The starting design is a 66-residue minibinder that lays the first two of its three helices against UPF0301 protein CMN45_07840, from Alphaproteobacteria. Every structure here is predicted and every binding outcome is inferred from those predictions, with nothing measured.

Target sequence: MMKNALTGQLLIASPQIDDTRFANSVILICKHDSDQAMGLIINQKVNNLDLDALTSQLDIGTPLFNGDVPIHYGGPVEKSRGIVLHSKDHMIPESIIIGDVAAMTANIRIISEIAEGHGPSEFIIALGHAGWTAGQLEKEIKDNCWITMPYAHDLVFSCLSRNQWQDCYSRLGIATEHMSSSIGHA

Starting binder: SSFEERMAEKFLKAFRRLYAEARENGDEEALEKAHFLVIMYRAWLGENEEARRRLEELLREFPEFQ

Computed backbone of the complex, before any changes:
């Protein structure tokens, strides 16, 4: 096992991050070894799309969640490919454990089981993911593009906040800079 | 798998129903749902070779959904 692997930890975009695709993002690192890192953005939704829209059209199950199950934007890599991030209380053979904290599954059976009420109790459905080549994540952290934080279940699955990015900084005790044009340019 | 093939069939039938509704009624919501079905088909069935072939056939018939 790689020392200092970040699998299962949160990666929080610095206010100064240059890559606008990741502005204000919070990422769960799903895989991190000497060859690569992979993560899922957990705090960005795909507008106007949710699981109920899918399941109602496919005549599978009755949604138990009253139609408030958004589809997330997981990142810019393979944007057409789906991944479910979920609790470990329900696994299928294709599920991959993320450290000791969660699982991810890319097989449609997990969607069907969620729709039928047999799936994991907590889940995030995402399209696409974030990826880093060998050494890239470590360098970006050294360059202050990201701050790391231990896994926080309620930020990933049960967040009541309208702004998970700000909540991460608040938990770390780090003051963020002023919001850009909305704070005092008038 | 037979499960994936059954799911692919459900997607394709739903797509055709939604497209017909969109065309008949000018229903923008049905059209958005049809686009969503294609997105989710790719997301969850794109690695199944037969399912991918069926989507490619559909997209030749309905190229606006590429």
């Amino acid at each position: 096992m790689m020392k200092n692997a970040l699998t299962g930890q949160l990666l929080i975009a610095s206010p100064q991050i240059d890559d606008t695709r990741f502005a204000n993002s919070v990422i769960l690192i799903c895989k991190h070894d000497s060859d690569q890192a992979m993560g899922l953005i957990i705090n960005q939704k795909v507008n106007n799309l949710d699981l109920d829209a899918l399941t109602s059209q496919l005549d599978i199950g009755t949604p138990l969640f009253n139609g408030d199950v958004p589809i997330h934007y997981g990142g810019p890599v393979e944007k057409s490919r789906g991944i479910v991030l979920h609790s470990k209380d329900h696994m299928i053979p294709e599920s991959i454990i993320i450290g000791d904290v969660a699982a991810m599954t890319a097989n449609i059976r997990i969607i069907s089981e969620i729709a039928e009420g047999h799936g994991p109790s907590e889940f995030i459905i995402a399209l696409g993911h974030a990826g880093w080549t060998a050494g890239q994540l470590e360098k970006e952290i050294k360059d202050n593009c990201w701050i790391t934080m231990p896994y926080a279940h309620d930020l990933v699955f049960s967040c009541l906040s309208r702004n998970q990015w700000q909540d991460c900084y608040s938990r770390l005790g780090i003051a963020t800079e002023h919001m850009s044009s909305s704070i005092g340019h008038a | 798998s037979s499960f994936e093939e059954r799911m692919a069939e459900k997607f394709l039938k739903a797509f055709r129903r939604l497209y017909a509704e969109a065309r008949e009624n000018g229903d923008e919501e049905a059209l958005e749902k049809a686009h969503f079905l294609v997105i989710m088909y790719r997301a969850w069935l794109g690695e199944n070779e037969e399912a991918r072939r069926r989507l490619e056939e559909l997209l030749r018939e309905f190229p606006e959904f590429q």

On the binder's first helix, Phe3, Met7 and Phe11 gather around the target's Ile108, with Phe11 also reaching target Leu54 and Leu58. Binder Lys10 rests against target Ile60, and binder Arg17 hydrogen-bonds to target Gln57. From the binder's second helix, Trp44 settles among target residues including Val84, Ala106 and Ile111, while Ala43 makes backbone hydrogen bonds with target Ser80 and Gly82. Just beyond, binder Glu47 forms a salt bridge with target Arg81.

Each trial makes one or more swaps in the reference, the best binder so far, and is judged against it.

Trial 1 swaps Glu4 to Asp, Leu18 to Val, Ala43 to Arg and Leu45 to Met, and underperforms badly in silico. No reliable pose emerges. A long arginine may crowd the target loop that Ala43 approaches so closely, but any of the swaps could contribute.

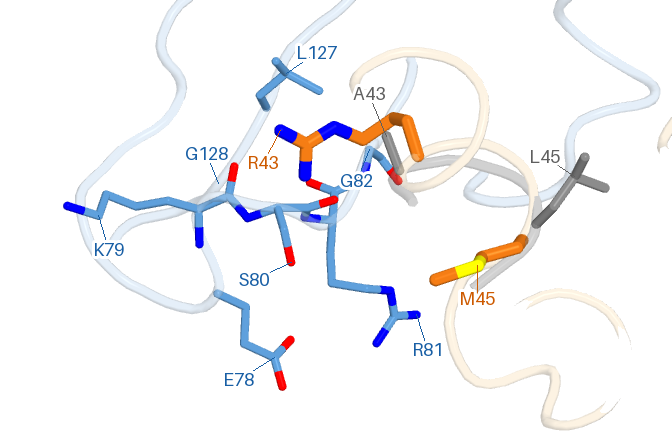
Ala43 to Arg and Leu45 to Met, overlaid on the reference pose near target Ser80, Arg81 and Gly82, with old side chains gray, new ones orange and target residues blue. In every panel, a dashed line is a polar contact in that particular model; some don't hold up in repeat predictions, and the text doesn't count them.

Trial 2 changes only Glu4 to Ala, and the variant underperforms in silico. The glutamate only grazes target Asn107 and Ile108, and alanine has no lasting contact. Elsewhere, binder Phe36 loses touch with target Ala53, which may reflect a shift in how the binder sits.

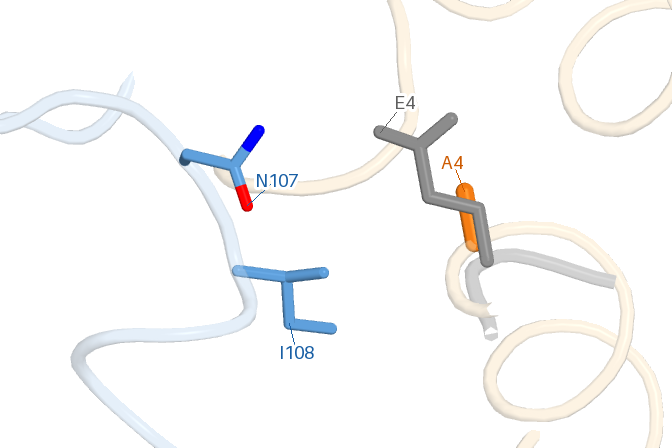
Glu4 to Ala beside target Asn107 and Ile108.

Trial 3 combines Phe11 to Asp, Phe36 to Leu, Leu37 to Ser and Leu45 to Ile. In silico it underperforms by a wide margin, and the binder cannot be placed with confidence. Asp11 is a natural suspect, since burying a charge against target Leu54, Leu58 and Ile108 should be costly. The smaller side chains at binder positions 36 and 37 also offer less nonpolar surface.

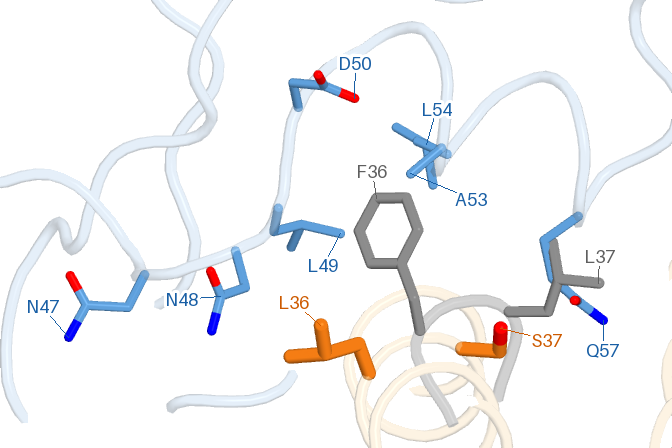
Phe36 to Leu and Leu37 to Ser near target Leu49, Ala53, Leu54 and Gln57.

With Phe3 to Glu, Met7 to Tyr, Lys10 to Arg and Phe11 to His, trial 4 heavily underperforms in silico. Its pose is uncertain. The side chains that the first helix sets around target Ile108 all become more polar, which plausibly spoils their match to that greasy surface.

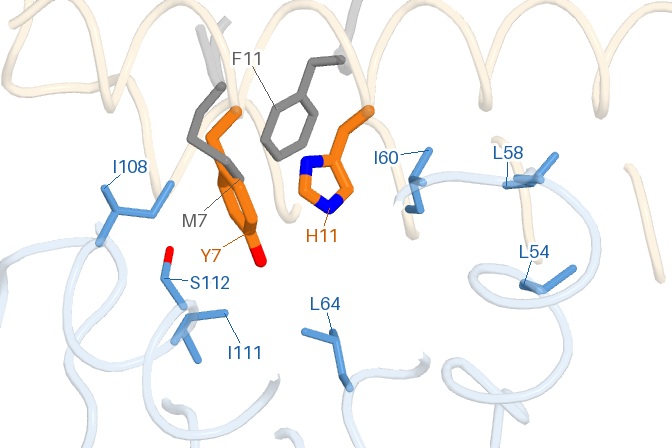
Met7 to Tyr and Phe11 to His near target Leu54, Leu58, Ile60 and Ile108.

Trial 5 brings Ala14 to His, Arg42 to Tyr, Ala43 to Pro and Glu47 to Leu, and underperforms severely in silico. There is no dependable pose to inspect. Proline could distort the helix where the binder's backbone meets the target's, and leucine cannot keep the salt bridge to target Arg81.

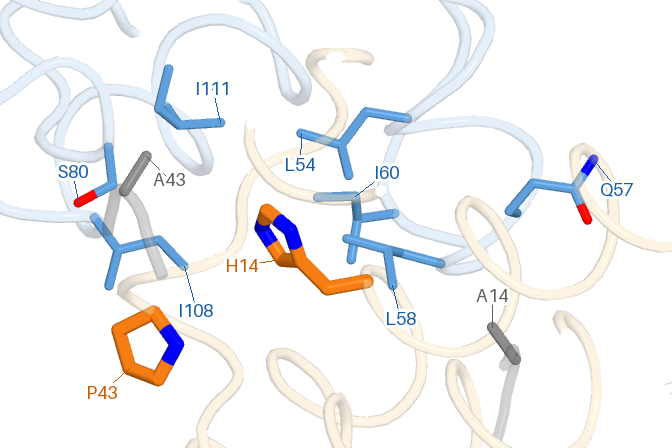
Ala43 to Pro and Ala14 to His, overlaid on the reference pose near target Gln57, Leu58 and Ser80.

Trial 6 swaps Glu56 to Arg. It outperforms the start in silico and becomes the reference. This position lies on the binder's third helix, where neither residue holds a contact with the target, so the interface does not explain the gain. A change in overall charge or helix stability is possible.

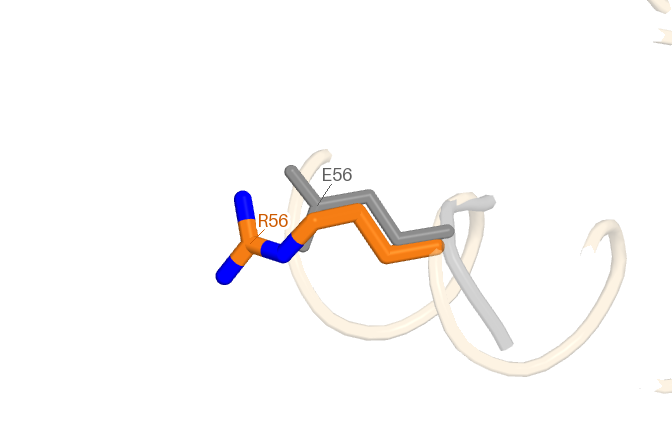
Glu56 to Arg, with no target residue near enough to draw.

Trial 7, with Arg56 now carried forward, swaps Phe3 to Val and underperforms sharply in silico. The phenyl ring spans target Ile108, Arg109 and Ser112, and with valine the pose becomes unreliable. Valine is shorter and less at home in a helix, so it probably covers this patch poorly.

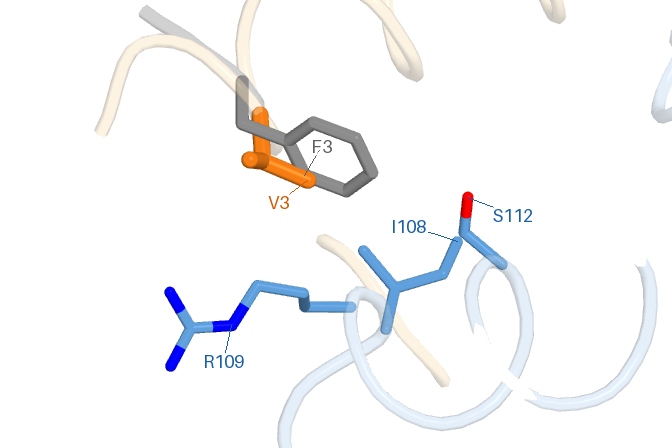
Phe3 to Val beside target Ile108, Arg109 and Ser112.

Phe3 to Ser, Phe11 to Tyr, Arg17 to Lys and Glu47 to Lys make up trial 8, which greatly underperforms in silico. No trustworthy pose results, and several causes are plausible. Serine removes a ring, tyrosine brings a hydroxyl into nonpolar surroundings, and binder Lys47 puts a positive charge near target Arg81.

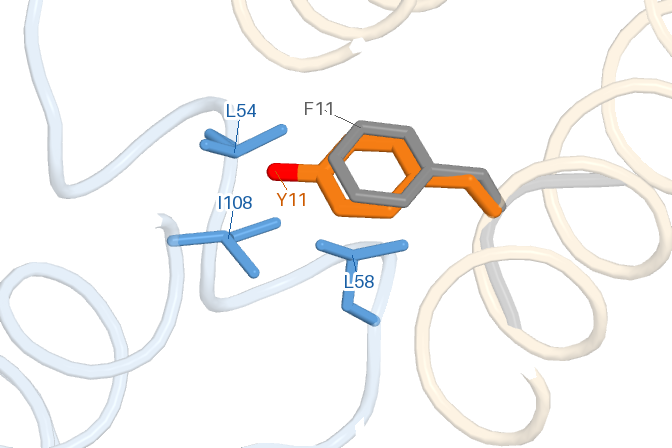
Phe11 to Tyr, overlaid on the reference pose among target Leu54, Leu58 and Ile108.

Trial 9 tests Lys10 to Arg alone, and it underperforms in silico. Arginine keeps the contact with target Ile60 and adds hydrogen bonds to the backbone of target Leu58 and Asp59. These contacts do not account for the decline, a reminder that extra hydrogen bonds need not improve a design.

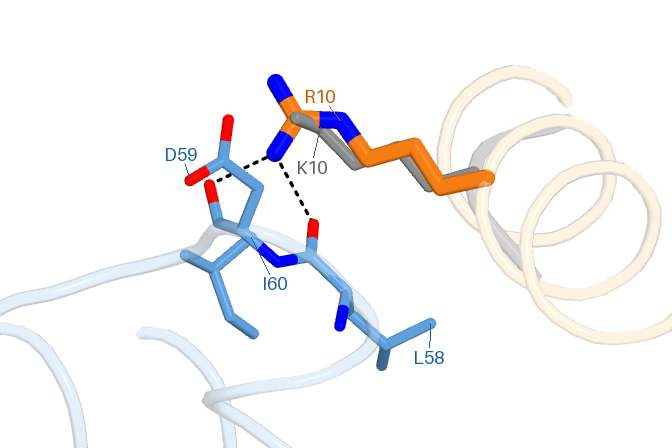
Lys10 to Arg beside target Leu58, Asp59 and Ile60.

Trial 10 swaps Met7 to Glu, Arg17 to Tyr, Leu18 to Val and Ala43 to Ser. The variant underperforms badly in silico, leaving its placement unresolved. Glutamate may be unwelcome where methionine lay against target Ile108, and the arginine that hydrogen-bonds to target Gln57 is also gone.

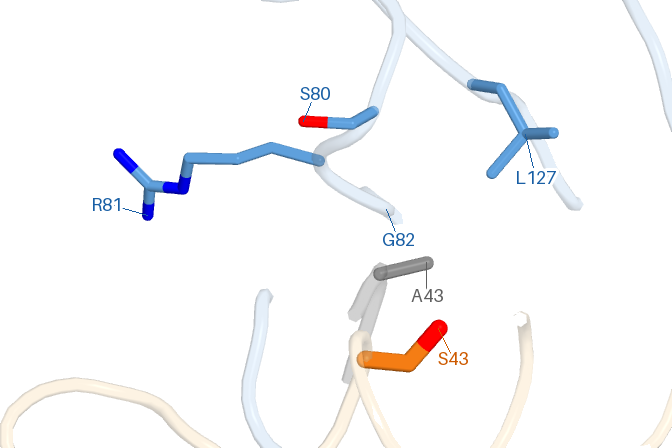
Ala43 to Ser, overlaid on the reference pose near target Ser80, Arg81, Gly82 and Leu127.

In trial 11, Phe3 to Val joins Phe15 to Met, Leu45 to Tyr and Glu47 to Tyr, and together they underperform heavily in silico. The prediction gives no firm pose. Val3 does similar damage by itself, so little can be learned about its companions.

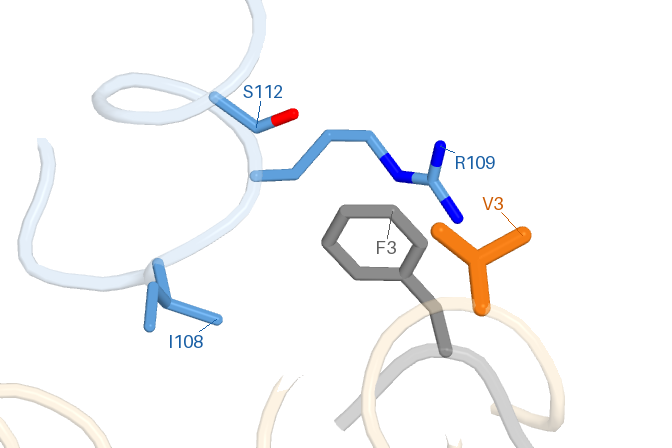
Phe3 to Val, overlaid on the reference pose by target Ile108, Arg109 and Ser112.

Trial 12 combines Phe3 to Tyr, Phe11 to Leu, Ile39 to Leu and Glu47 to Asp, and underperforms by a large margin in silico. Binder Tyr3 hydrogen-bonds to target Ser112, binder Leu39 meets target Leu49 and Leu127, and the salt bridge survives. However, binder Leu11 reaches only target Leu58, binder Lys10 leaves target Ile60, and binder Trp44 loses target Ile83 and Val84. The thinner central packing may outweigh the additions.

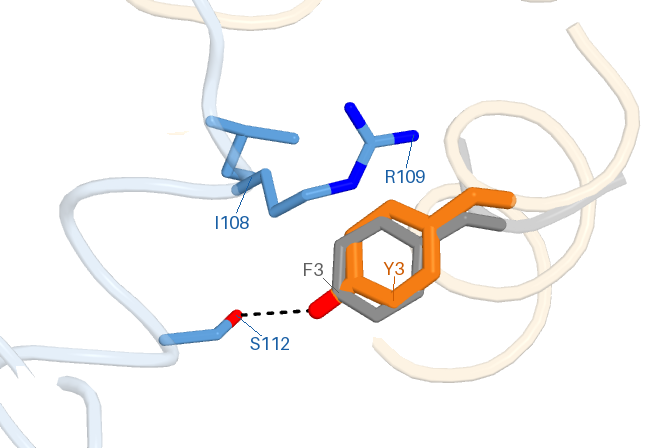
Phe3 to Tyr beside target Ile108, Arg109 and Ser112.

Trial 13 makes the swaps Phe3 to Val, Asp27 to Ser, Arg42 to Glu and Glu47 to Pro. It underperforms in silico. Valine touches only target Arg109, and proline lies against target Arg81 without a salt bridge. Binder Phe11 also loses target Ile108, while binder Ala14 and Leu18 part from target Gln57. The drop is milder than with Val3 alone, for reasons the contacts leave unclear.

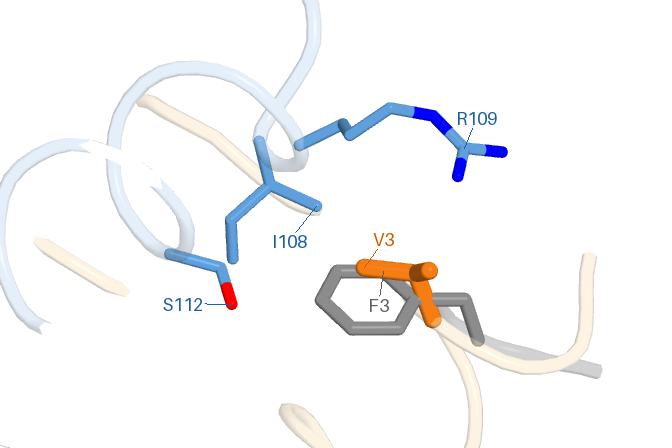
Phe3 to Val with target Ile108, Arg109 and Ser112.

Lys10 to Met is the sole swap in trial 14, which underperforms severely in silico. Methionine could in principle lie against target Ile60 as lysine does, yet no convincing pose forms. This suggests that lysine's charged tip matters, perhaps because target Asp59 is nearby.

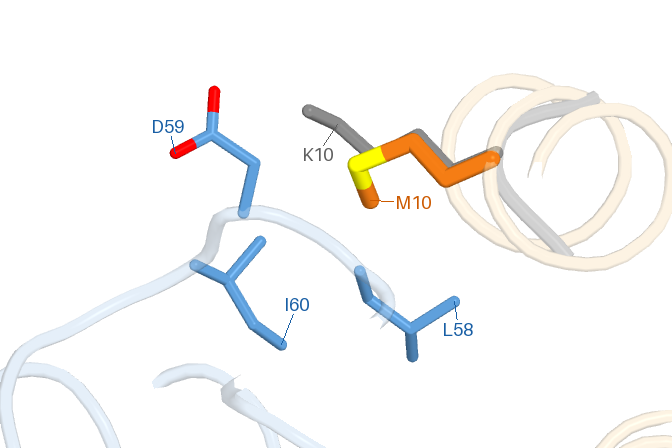
Lys10 to Met, overlaid on the reference pose by target Leu58, Asp59 and Ile60.

Trial 15 swaps Phe3 to Trp, Glu4 to Leu, Lys33 to Asn and Leu37 to Tyr. In silico, it greatly underperforms, and its pose is in doubt. In the current reference, binder Glu4 hydrogen-bonds to target Asn107, which a leucine side chain cannot do. The bulkier tryptophan and tyrosine may also be hard to fit.

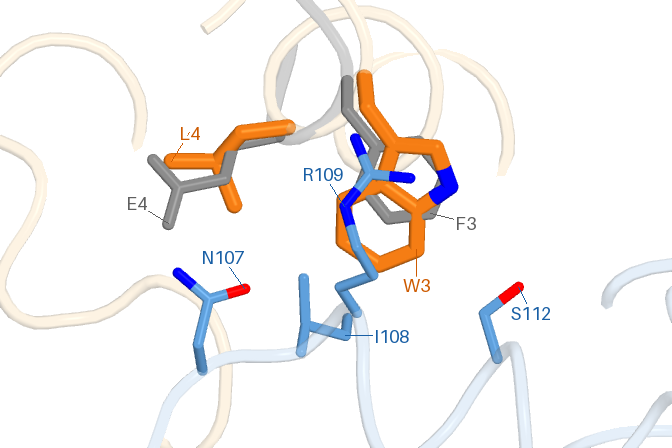
Phe3 to Trp and Glu4 to Leu, overlaid on the reference pose near target Asn107, Ile108, Arg109 and Ser112.

Trial 16 changes Lys10 to Trp and underperforms sharply in silico. The binder has no well-defined placement. As with methionine, an uncharged side chain fails beside target Ile60, which supports a role for positive charge, although bulk could also matter here.

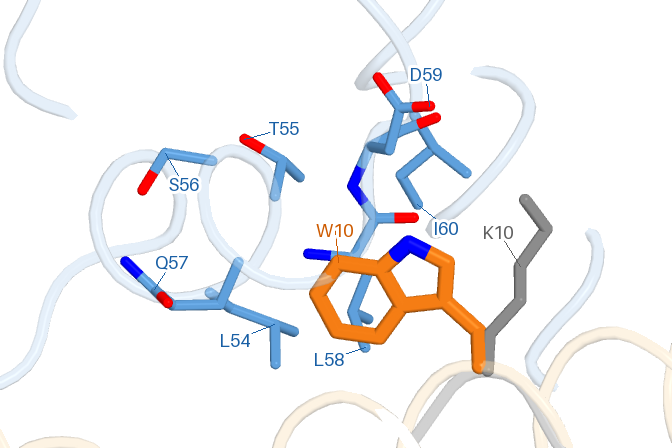
Lys10 to Trp, overlaid on the reference pose near target Gln57, Leu58, Asp59 and Ile60.

Trial 17 combines Lys10 to Arg, Trp44 to Phe, Leu45 to Phe and Glu47 to Arg. It outperforms the reference in silico, and all four swaps are carried forward. Binder Phe44 covers less ground than tryptophan but keeps target Val84, Ala106, Ile108 and Ile111, and binder Phe45 takes over leucine's contact with target Ile108. Binder Arg47 gives up the salt bridge, yet still lies along target Arg81 and hydrogen-bonds to the backbone of target Gly82. The backbone of binder Gly46 gains a hydrogen bond to target Arg81.

There are apparent costs too. Binder Phe3 loses target Ile108, binder Phe36 and Met40 lose target Leu54, and binder Arg52 nears the like charge of target Arg81. Binder Arg10 makes the same backbone bonds as when it underperformed alone, so the gain probably depends on the other swaps, though none can be singled out.

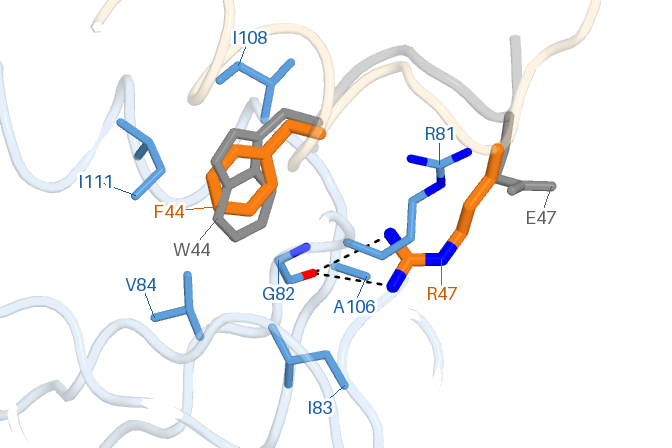
Trp44 to Phe and Glu47 to Arg among target Arg81, Gly82, Val84, Ala106, Ile108 and Ile111.

Trial 18 swaps Arg42 to Glu, and the result underperforms the new reference badly in silico. Either residue only skims the target near its Ser80. Binder Met40 regains target Leu54, but binder Arg47 loses its bond to target Gly82, and its charge now sits close to that of target Arg81. The harm may therefore be indirect, through a rearranged binder loop.

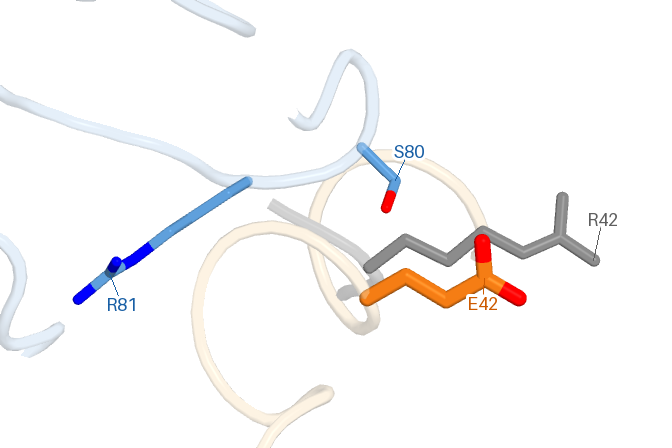
Arg42 to Glu beside target Ser80 and Arg81.

The best design overall comes from trial 17. It carries Lys10 to Arg, Trp44 to Phe, Leu45 to Phe, Glu47 to Arg and Glu56 to Arg, outperforms the start in silico, and has a confidently predicted interface.

Final binder: SSFEERMAERFLKAFRRLYAEARENGDEEALEKAHFLVIMYRAFFGRNEEARRRLRELLREFPEFQ

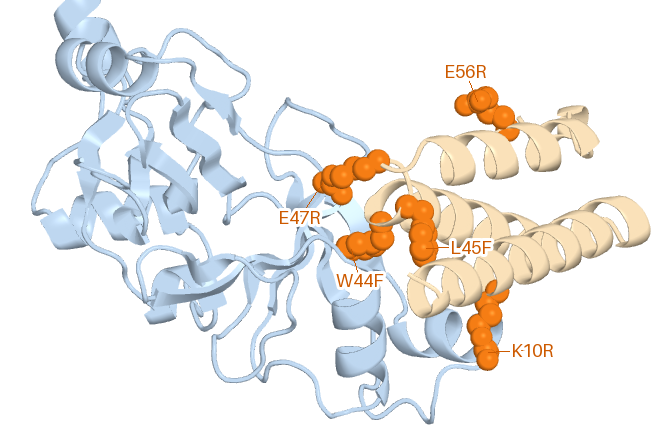
The final complex, with the target pale blue, the binder pale orange and side chains that differ from the start as orange spheres.

Against this target, the predictions favor nonpolar cover for the surface around its Leu54, Leu58, Val84 and Ile108. On the binder, that means phenylalanine at 3 and 11, methionine at 7, an aromatic ring at 44 and a hydrophobic residue at 45. Around that core they favor a positive side chain at binder position 10, Glu4 near target Asn107, and Arg42 over glutamate. The best design also keeps binder Arg17 on target Gln57 and a small Ala43 against the target's backbone, though neither is tested alone. Binder Arg10, Phe44, Phe45 and Arg47 are favored as a set, and Arg56 helps from outside the interface.

The predictions argue against shrinking binder Phe3 or removing the charge at position 10. Less directly, from combined swaps, they also argue against putting polar groups into the hydrophobic patch, or proline or bulk at binder position 43.